# Fitting a nanobody to a helix-turn-helix domain

A surface that mixes tryptophan rings with exposed backbone poses two chemical problems at once. The rings are largely nonpolar, while the backbone needs hydrogen-bond partners to replace any water a binder pushes aside. The site on this helix-turn-helix domain protein from Posidoniimonas corsicana offered that mixture, and the binder was a 118-residue nanobody.

Target sequence: MVAPLIALAAAIAPPPIEPPPFNRKSLAERWGVNERTIDAWIASRKIHAVRLGHQVRISYAEVLRAEAEGIATC

Starting nanobody: QVQLVESGGGLVRPGGSLRLSCAASGSTSGIDPMGWYRQAPGKQRELVARITRGGSTEYADSVKGRFTISRDNAKNAVYLQMNSLKPEDTAVYYCNALKKGDDTKLYWGQGTQVTVSS

Structure prediction before any mutation:
């Protein structure tokens, strides 16, 4: 007798403690840099950001990537 | 390239002390500031302490009076003296550094575990 295998669709729920997306100011504060440095990293594509009107948004995933890899010259 | 290597983490009882060290190696000209961050399980990485080459310091409110950051400019090393440790200080501690020059670079160490437990 073979019991049925129920394949659980692994829709992994997102972790409950993900901060809101960062803006220029909040990321600058987190890393101890001025906002101009954040702007320069975005312009040189060392940090990925999206533009929402006049606002810039950096995802938490991108912040984690930069914290794991650092920001250095390509 | 700059490499940051942390050391000095470990297990300590509440009320105990630890001293963390972080040494920068490689192309270390222009490193300023240096600092310590921490990340506890399920929490965001947070600033603990930061120090400039000139000796100006900044501390998180939760560690003021208990932790002292210092640096040795000749060695490009930064230290965190942690006294009166509490279970809430349990985290991975990361050294970071900015390198200024033609552009600004940001470097992180791989982290050292500090566990404060009976």
């Amino acid at each position: 007798m073979v019991a049925p295998l129920i394949a659980l669709a692994a829709a992994i729920a997102p972790p409950p403690i993900e901060p809101p997306p960062f803006n220029r100011k909040s990321l600058a504060e987190r890393w101890g840099v001025n906002e101009r440095t954040i702007d320069a990293w975005i312009a040189s594509r060392k940090i990925h950001a999206v533009r929402l009107g006049h606002q810039v948004r950096i995802s938490y995933a991108e912040v984690l990537r930069a914290e794991a890899e650092g920001i250095a010259t390509c | 390239q700059v490499q940051l290597v942390e050391s000095g983490g470990g297990l300590v009882r509440p009320g105990g002390s630890l001293r963390l060290s972080c040494a920068a190696s490689g192309s270390t000209s222009g490193i300023d500031p240096m600092g310590w961050y921490r990340q506890a399980p399920g929490k965001q990485r947070e600033l603990v302490a930061r120090i400039t080459r000139g000796g100006s310091t900044e501390y998180a409110d939760s560690v003021k009076g208990r932790f002292t950051i210092s640096r040795d400019n000749a060695k490009n090393a930064v230290y965190l003296q942690m006294n009166s440790l509490k279970p809430e200080d349990t985290a991975v501690y990361y050294c970071n550094a900015l390198k200024k020059g033609d552009d600004t670079k940001l470097y992180w160490g791989q982290g050292t575990q500090v566990t404060v437990s009976s």

Every structure and binding effect described here was computed, not measured. Residues are numbered sequentially along each chain, not by an antibody scheme.

In the starting model, the nanobody's third binding loop, CDR3, lay against the target's Trp31, Trp41 and the stretch from Ile71 to Thr73. The nanobody framework also took part: Tyr37 and Gln44 hydrogen-bonded to target Arg30, Arg45 formed a salt bridge with target Glu67, and Trp108 rested on target Trp31 and Glu67. Each design was made from the best so far, the incumbent, and compared with it.

## 1. Pro33 to Arg

Introducing Pro33 to Arg gave an improvement in predicted binding. Proline at this CDR1 position had made no lasting contact, whereas arginine hydrogen-bonded to the backbone of target Trp31 and Gly32. A long side chain tipped with hydrogen-bond donors suits exposed carbonyls, which probably explained the gain. This design became the incumbent.

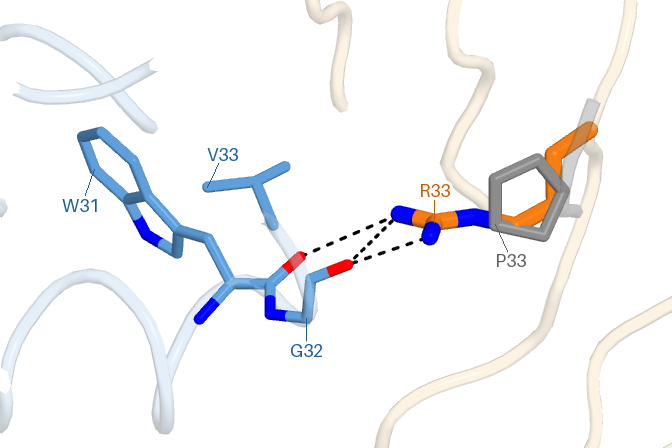
Pro33 to Arg beside target Trp31, Gly32 and Val33, with the old side chain gray, the new one orange and the target residues blue. Only one of the repeated predictions is pictured each time, with dashes for its possible hydrogen bonds; the text follows the consensus of the predictions, so the two can differ.

## 2. Arg33 to Ala and Arg53 to Ser

Put simply, Arg33 to Ala with Arg53 to Ser made the nanobody stick less tightly in the prediction. No reliable pose emerged. Alanine cannot supply Arg33's hydrogen bonds, and Arg53 in CDR2 had made no steady contact, so position 33 was the likelier cause, although the two were not separated. Both arginines stayed.

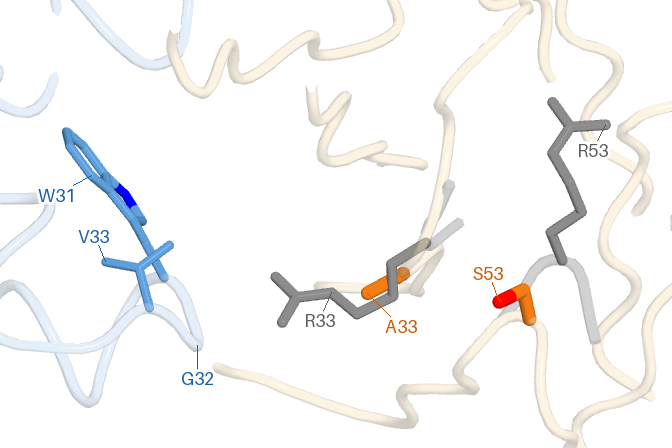
Arg33 to Ala and Arg53 to Ser, with target Trp31, Gly32 and Val33.

## 3. Thr104 to Val and Lys105 to Glu

Next to the incumbent, the design with Thr104 to Val and Lys105 to Glu was predicted to bind far better. In CDR3, valine kept threonine's packing against target Thr37 and Trp41 and its backbone hydrogen bond to Trp41. Glutamate kept lysine's contact with target Ala72 and added packing and a hydrogen bond to Thr73.

Elsewhere, binder Gln44 met target Tyr60, while binder Arg50 lost its hydrogen bond to target Gly32 and binder Leu106 lost its packing on target Ile71. The new bond or the less polar valine could have helped, but neither substitution was tested alone. Both were carried forward.

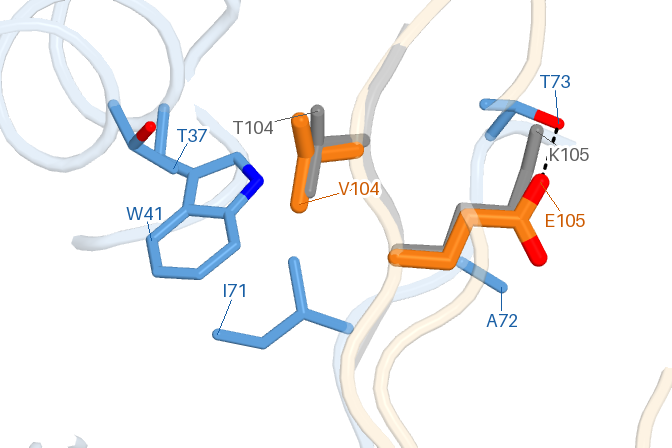
Thr104 to Val and Lys105 to Glu, with target Thr37, Trp41, Ala72 and Thr73.

## 4. Tyr107 to Arg

The Tyr107 to Arg design was expected to show weaker binding than the incumbent. Tyrosine had rested on target Ala72; arginine instead touched Gly70 and hydrogen-bonded to the backbone of Glu69. Binder Glu105 also lost its packing against target Thr73. The new polar contact apparently did not repay the loss of the ring, and Tyr107 stayed.

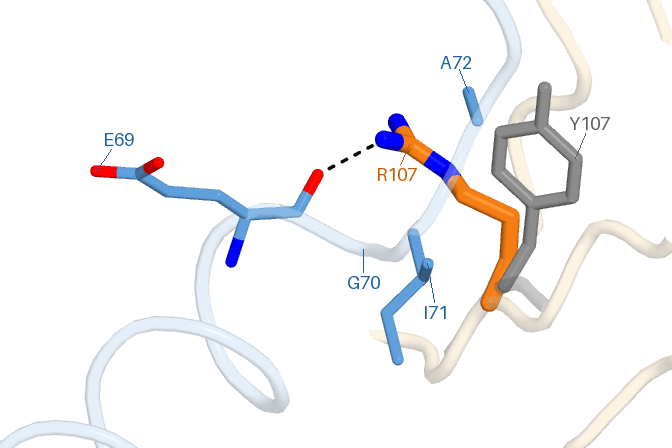
Tyr107 to Arg beside target Glu69 through Ala72.

## 5. Leu106 to Phe

Predicted affinity after Leu106 to Phe was reduced. Leucine had packed against target Trp31 and Trp41, with a backbone-to-backbone hydrogen bond to Ile71. Phenylalanine kept these and added packing on target Val33 and Ile71, while binder Arg50 regained its bond to target Gly32. The added contacts did not explain the decline, though the ring may have fitted awkwardly by the tryptophans. Leucine was retained.

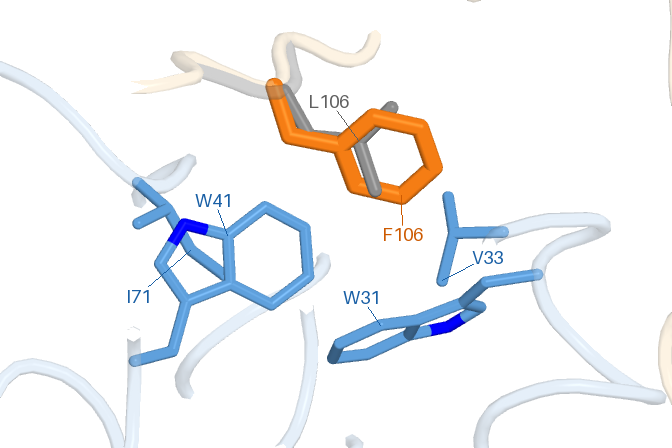
Leu106 to Phe among target Trp31, Val33, Trp41 and Ile71.

## 6. Leu106 to Val and Tyr107 to Asn

With Leu106 to Val and Tyr107 to Asn installed, the nanobody was predicted to be a far inferior binder. It could not be placed on the target with confidence, so its contacts were unknown. Shrinking both side chains plausibly removed nonpolar surface from target Trp31, Trp41 and Ala72, but the blame could not be divided. The incumbent stood.

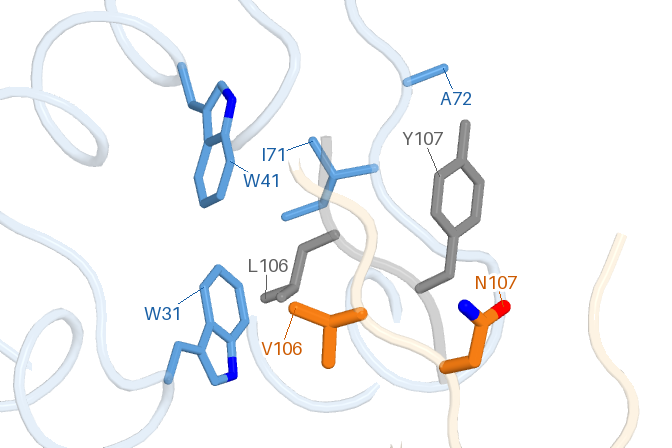
Leu106 to Val and Tyr107 to Asn, with target Trp31, Trp41, Ile71 and Ala72.

## 7. Arg50 to Gly and Leu98 to Asn

Introducing Arg50 to Gly and Leu98 to Asn brought a large decline in computed binding. Arg50 in CDR2 had only grazed target Gly32, and Leu98 in CDR3 had brushed target Val33. Glycine made no steady contact, while asparagine hydrogen-bonded to the Gly32 backbone, and binder Arg33 lost its own bond there.

Binder Tyr37 and Arg45 gained hydrogen bonds to target Arg30, and the close approach between those two arginines' charges disappeared, so the contacts explained the size of the loss poorly. Glycine's flexibility or the missing leucine bulk may have unsettled the binding face. Neither substitution was kept.

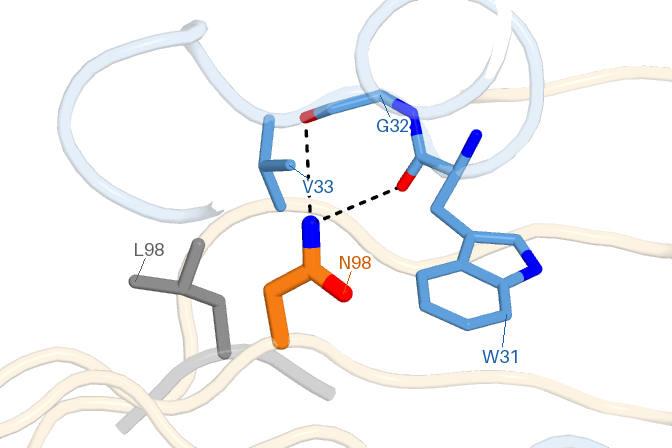
Leu98 to Asn beside target Trp31, Gly32 and Val33.

## 8. Leu106 to Tyr

In short, Leu106 to Tyr loosened the nanobody's predicted grip. Tyrosine preserved leucine's contacts, added packing on target Val33 and Ile71, and hydrogen-bonded to the Trp31 backbone. Binder Arg50 again bonded to target Gly32, while binder Gln44 lost its packing on target Tyr60. Together with phenylalanine, this suggested that an aromatic ring was too bulky here, even with an extra hydrogen bond. The incumbent remained.

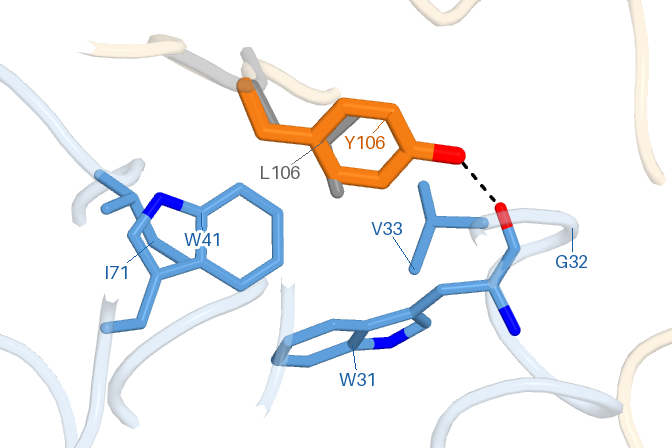
Leu106 to Tyr among target Trp31, Gly32, Val33, Trp41 and Ile71.

## 9. Arg50 to Tyr

Compared with the incumbent, the Arg50 to Tyr design bound worse in the model. Arginine's light touch on target Gly32 gave way to no persistent contact, and binder Gln44 slipped off target Tyr60. Arg50 may have mattered through its charge or by supporting its neighbors, since its direct contact was so slight. It was retained.

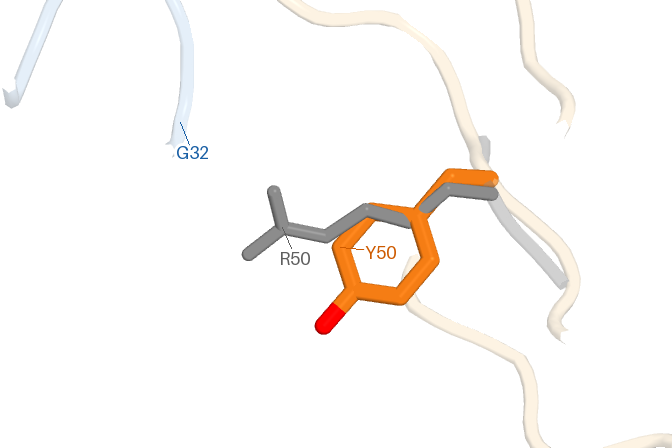
Arg50 to Tyr near target Gly32.

## 10. Tyr107 to Phe

The Tyr107 to Phe design was expected to bind about on par with the incumbent. Phenylalanine lay against target Ala72 just as tyrosine had. Given the earlier loss with arginine, the ring seemed useful and its hydroxyl dispensable. With no clear gain, tyrosine stayed.

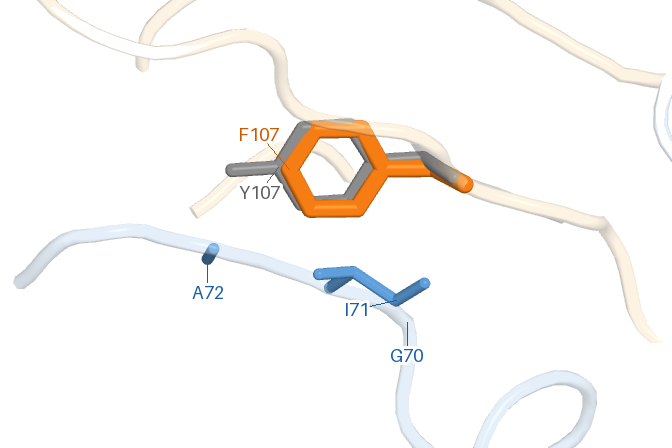
Tyr107 to Phe beside target Gly70, Ile71 and Ala72.

## 11. Val104 to Gly

Computed affinity after Val104 to Gly was lower. The backbone hydrogen bond to target Trp41 survived, but valine's packing on Thr37 and Trp41 vanished. Binder Asp103 picked up contacts with target Ala40 and Trp41, including a backbone hydrogen bond, while binder Gln44 lost its packing on target Tyr60. That rearrangement apparently could not make up for a missing side chain and a floppier loop, and valine was kept.

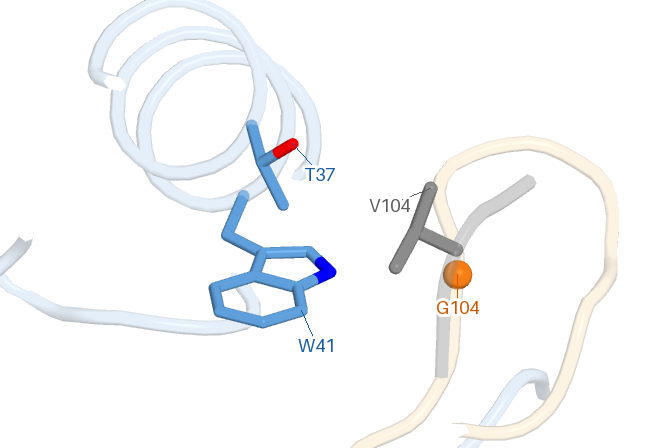
Val104 to Gly beside target Thr37 and Trp41.

## 12. Glu105 to Phe and Tyr107 to Phe

With Glu105 to Phe and Tyr107 to Phe in place, the nanobody was modelled as a far poorer binder. Phe105 lay along target Ile71, Ala72 and Thr73 but lacked glutamate's hydrogen bond to Thr73, while Phe107 still touched Ala72. Binder Leu106 gained packing on target Ile71, and binder Gln44 lost it on target Tyr60.

Because Tyr107 to Phe alone had been about neutral, position 105 was the probable culprit: a bulky ring seemed a poor trade for a hydrogen-bonding group. The design was dropped.

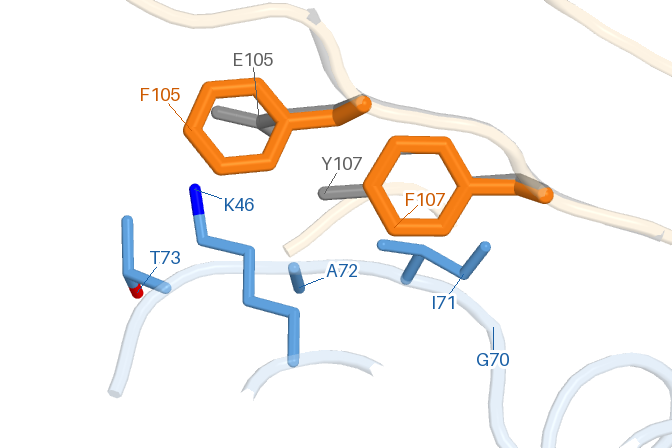
Glu105 to Phe and Tyr107 to Phe, with target Lys46 and Gly70 through Thr73.

## 13. Arg33 to Phe and Arg50 to Leu

Introducing Arg33 to Phe and Arg50 to Leu produced a steep decline in predicted binding. There was no trustworthy pose to inspect. Neither new side chain can hydrogen-bond to the target backbone at Trp31 and Gly32, a likely drawback, though their separate effects were unknown. The incumbent kept its arginines.

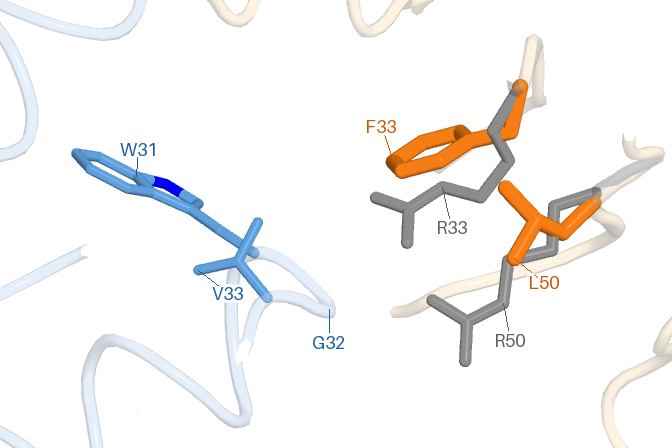
Arg33 to Phe and Arg50 to Leu, laid onto the earlier design's pose, with target Trp31, Gly32 and Val33.

## 14. Glu105 to Ser

Put simply, Glu105 to Ser left the nanobody predicted to stick much as before. Serine gave up glutamate's packing on target Ala72 and Thr73 but hydrogen-bonded to Thr73 and its backbone. Binder Asp103 and Val104 also gained backbone hydrogen bonds to that threonine. Hydrogen bonding therefore looked more important than negative charge at this position. Glu105 stayed in the incumbent.

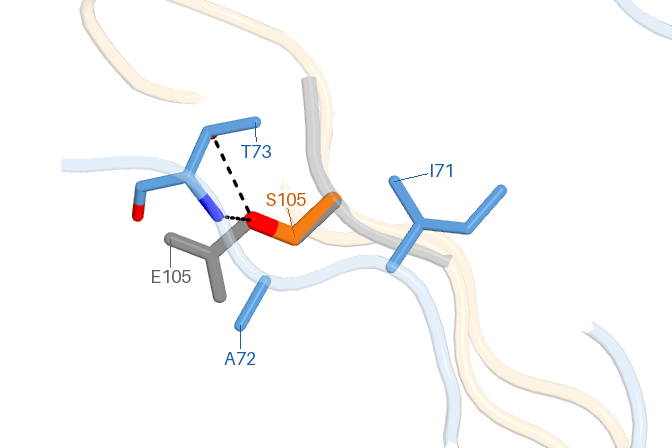
Glu105 to Ser beside target Ile71, Ala72 and Thr73.

## 15. Leu106 to Ile

Next to the incumbent, the Leu106 to Ile design was computed to bind better. Isoleucine kept the packing on target Trp31 and Trp41 and the backbone bond to Ile71, and it also packed against Ile71. Phenylalanine and tyrosine had reached that residue too, so the contact alone was not enough. The likely advantage was making it with different branching and no extra bulk. This design became the incumbent.

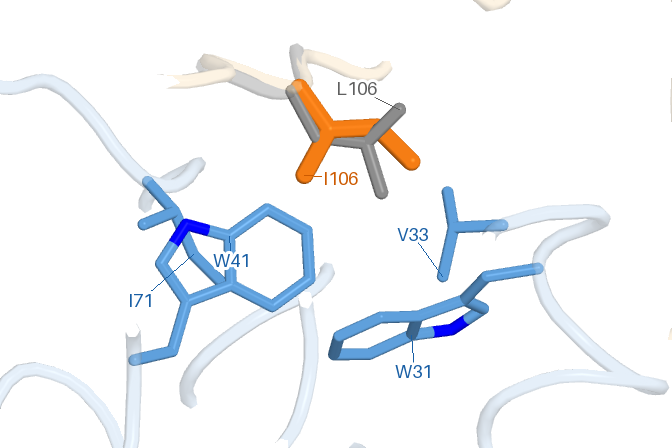
Leu106 to Ile among target Trp31, Val33, Trp41 and Ile71.

## 16. Asp103 to Glu and Val104 to Asp

The design with Asp103 to Glu and Val104 to Asp was expected to bind roughly on par with the incumbent. Glu103 kept aspartate's contact with target Thr73, reached Trp41 and hydrogen-bonded to Ser44. Asp104 lost valine's packing on target Trp41 but kept the backbone bond, and it added a hydrogen bond to its contact with Thr37. Binder Leu98 settled against target Val33. Gains and losses may have cancelled, and neither substitution was adopted.

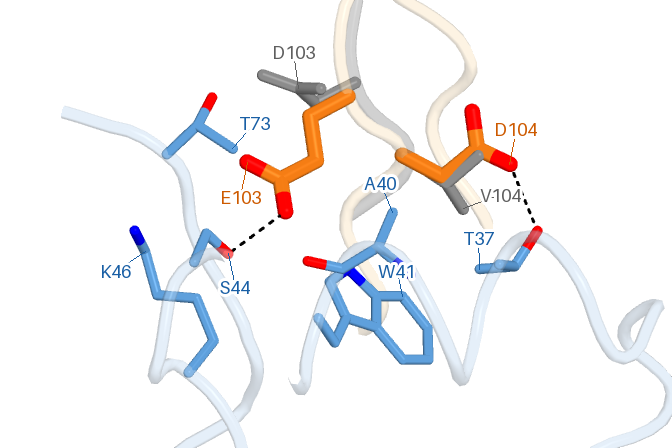
Asp103 to Glu and Val104 to Asp, with target Thr37, Trp41, Ser44 and Thr73.

## 17. Asp103 to Glu

Predicted affinity after Asp103 to Glu alone was essentially unchanged. The longer side chain still touched target Thr73 and added a salt bridge with target Lys46. Exposed salt bridges often yield little because water already satisfies both charges, which may have applied here. Aspartate stayed.

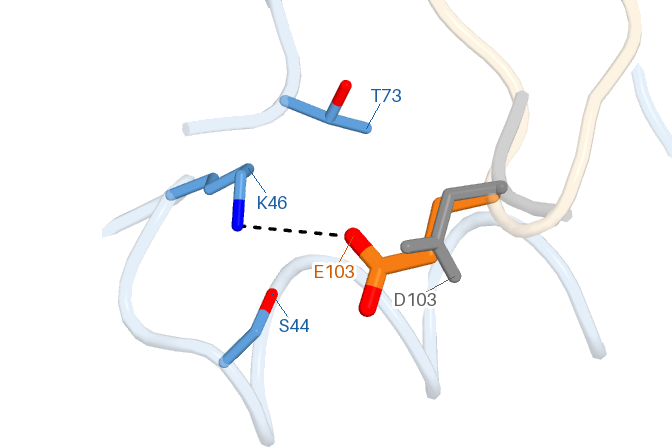
Asp103 to Glu near target Ser44, Lys46 and Thr73.

## 18. Asp103 to Ser

With Asp103 to Ser installed, the nanobody was predicted to be a roughly equivalent binder. Serine only skimmed target Thr73, where aspartate had packed. Since neither lengthening the side chain nor removing its charge mattered much, position 103 appeared to contribute little. The incumbent was unchanged.

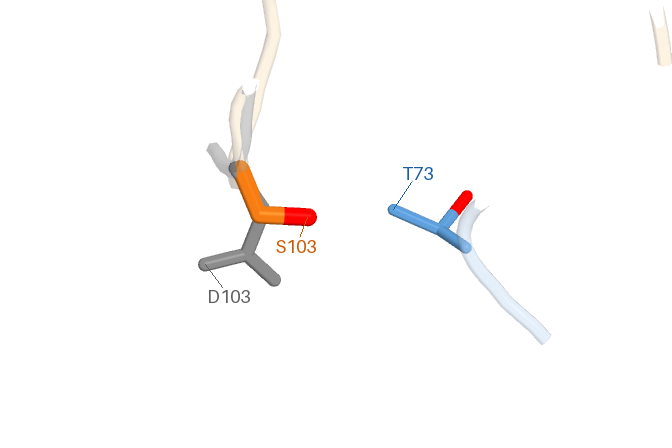
Asp103 to Ser beside target Thr73.

## The resulting nanobody

The best design carried Pro33 to Arg, Thr104 to Val, Lys105 to Glu and Leu106 to Ile. It was predicted to bind far better than the starting nanobody, with a confidently modelled interface.

Final sequence: QVQLVESGGGLVRPGGSLRLSCAASGSTSGIDRMGWYRQAPGKQRELVARITRGGSTEYADSVKGRFTISRDNAKNAVYLQMNSLKPEDTAVYYCNALKKGDDVEIYWGQGTQVTVSS

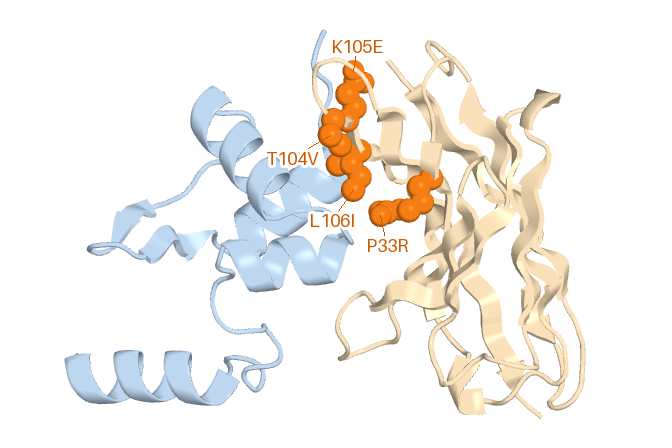
The final complex, with the target pale blue, the nanobody pale orange and the side chains that differ from the start as orange spheres.

## What this target wants from a binder

The predictions favored a CDR3 that covered the target's Trp31 and Trp41 while hydrogen-bonding to its Ile71 and Thr73. Binder position 106 did best with a medium-sized aliphatic side chain, isoleucine ahead of leucine. Position 104 favored a side chain able to touch target Thr37, such as valine. Position 105 suited a hydrogen-bond partner for target Thr73, either glutamate or serine, and position 107 an aromatic ring against target Ala72. Position 103 was tolerant.

Outside that loop, the predictions favored arginine at binder position 33, reaching the target backbone at Trp31 and Gly32, and keeping binder Arg50. The framework's Tyr37, Gln44, Arg45 and Trp108 completed the modelled interface but were never varied.

The changes to avoid, by these predictions, were aromatic rings at 50, 106 and probably 105, glycine at 104 and arginine at 107. Paired substitutions that removed Arg33, shrank both 106 and 107, or replaced both Arg50 and Leu98 also fared poorly. Extra contacts were an unreliable guide, and side-chain shape seemed to matter more.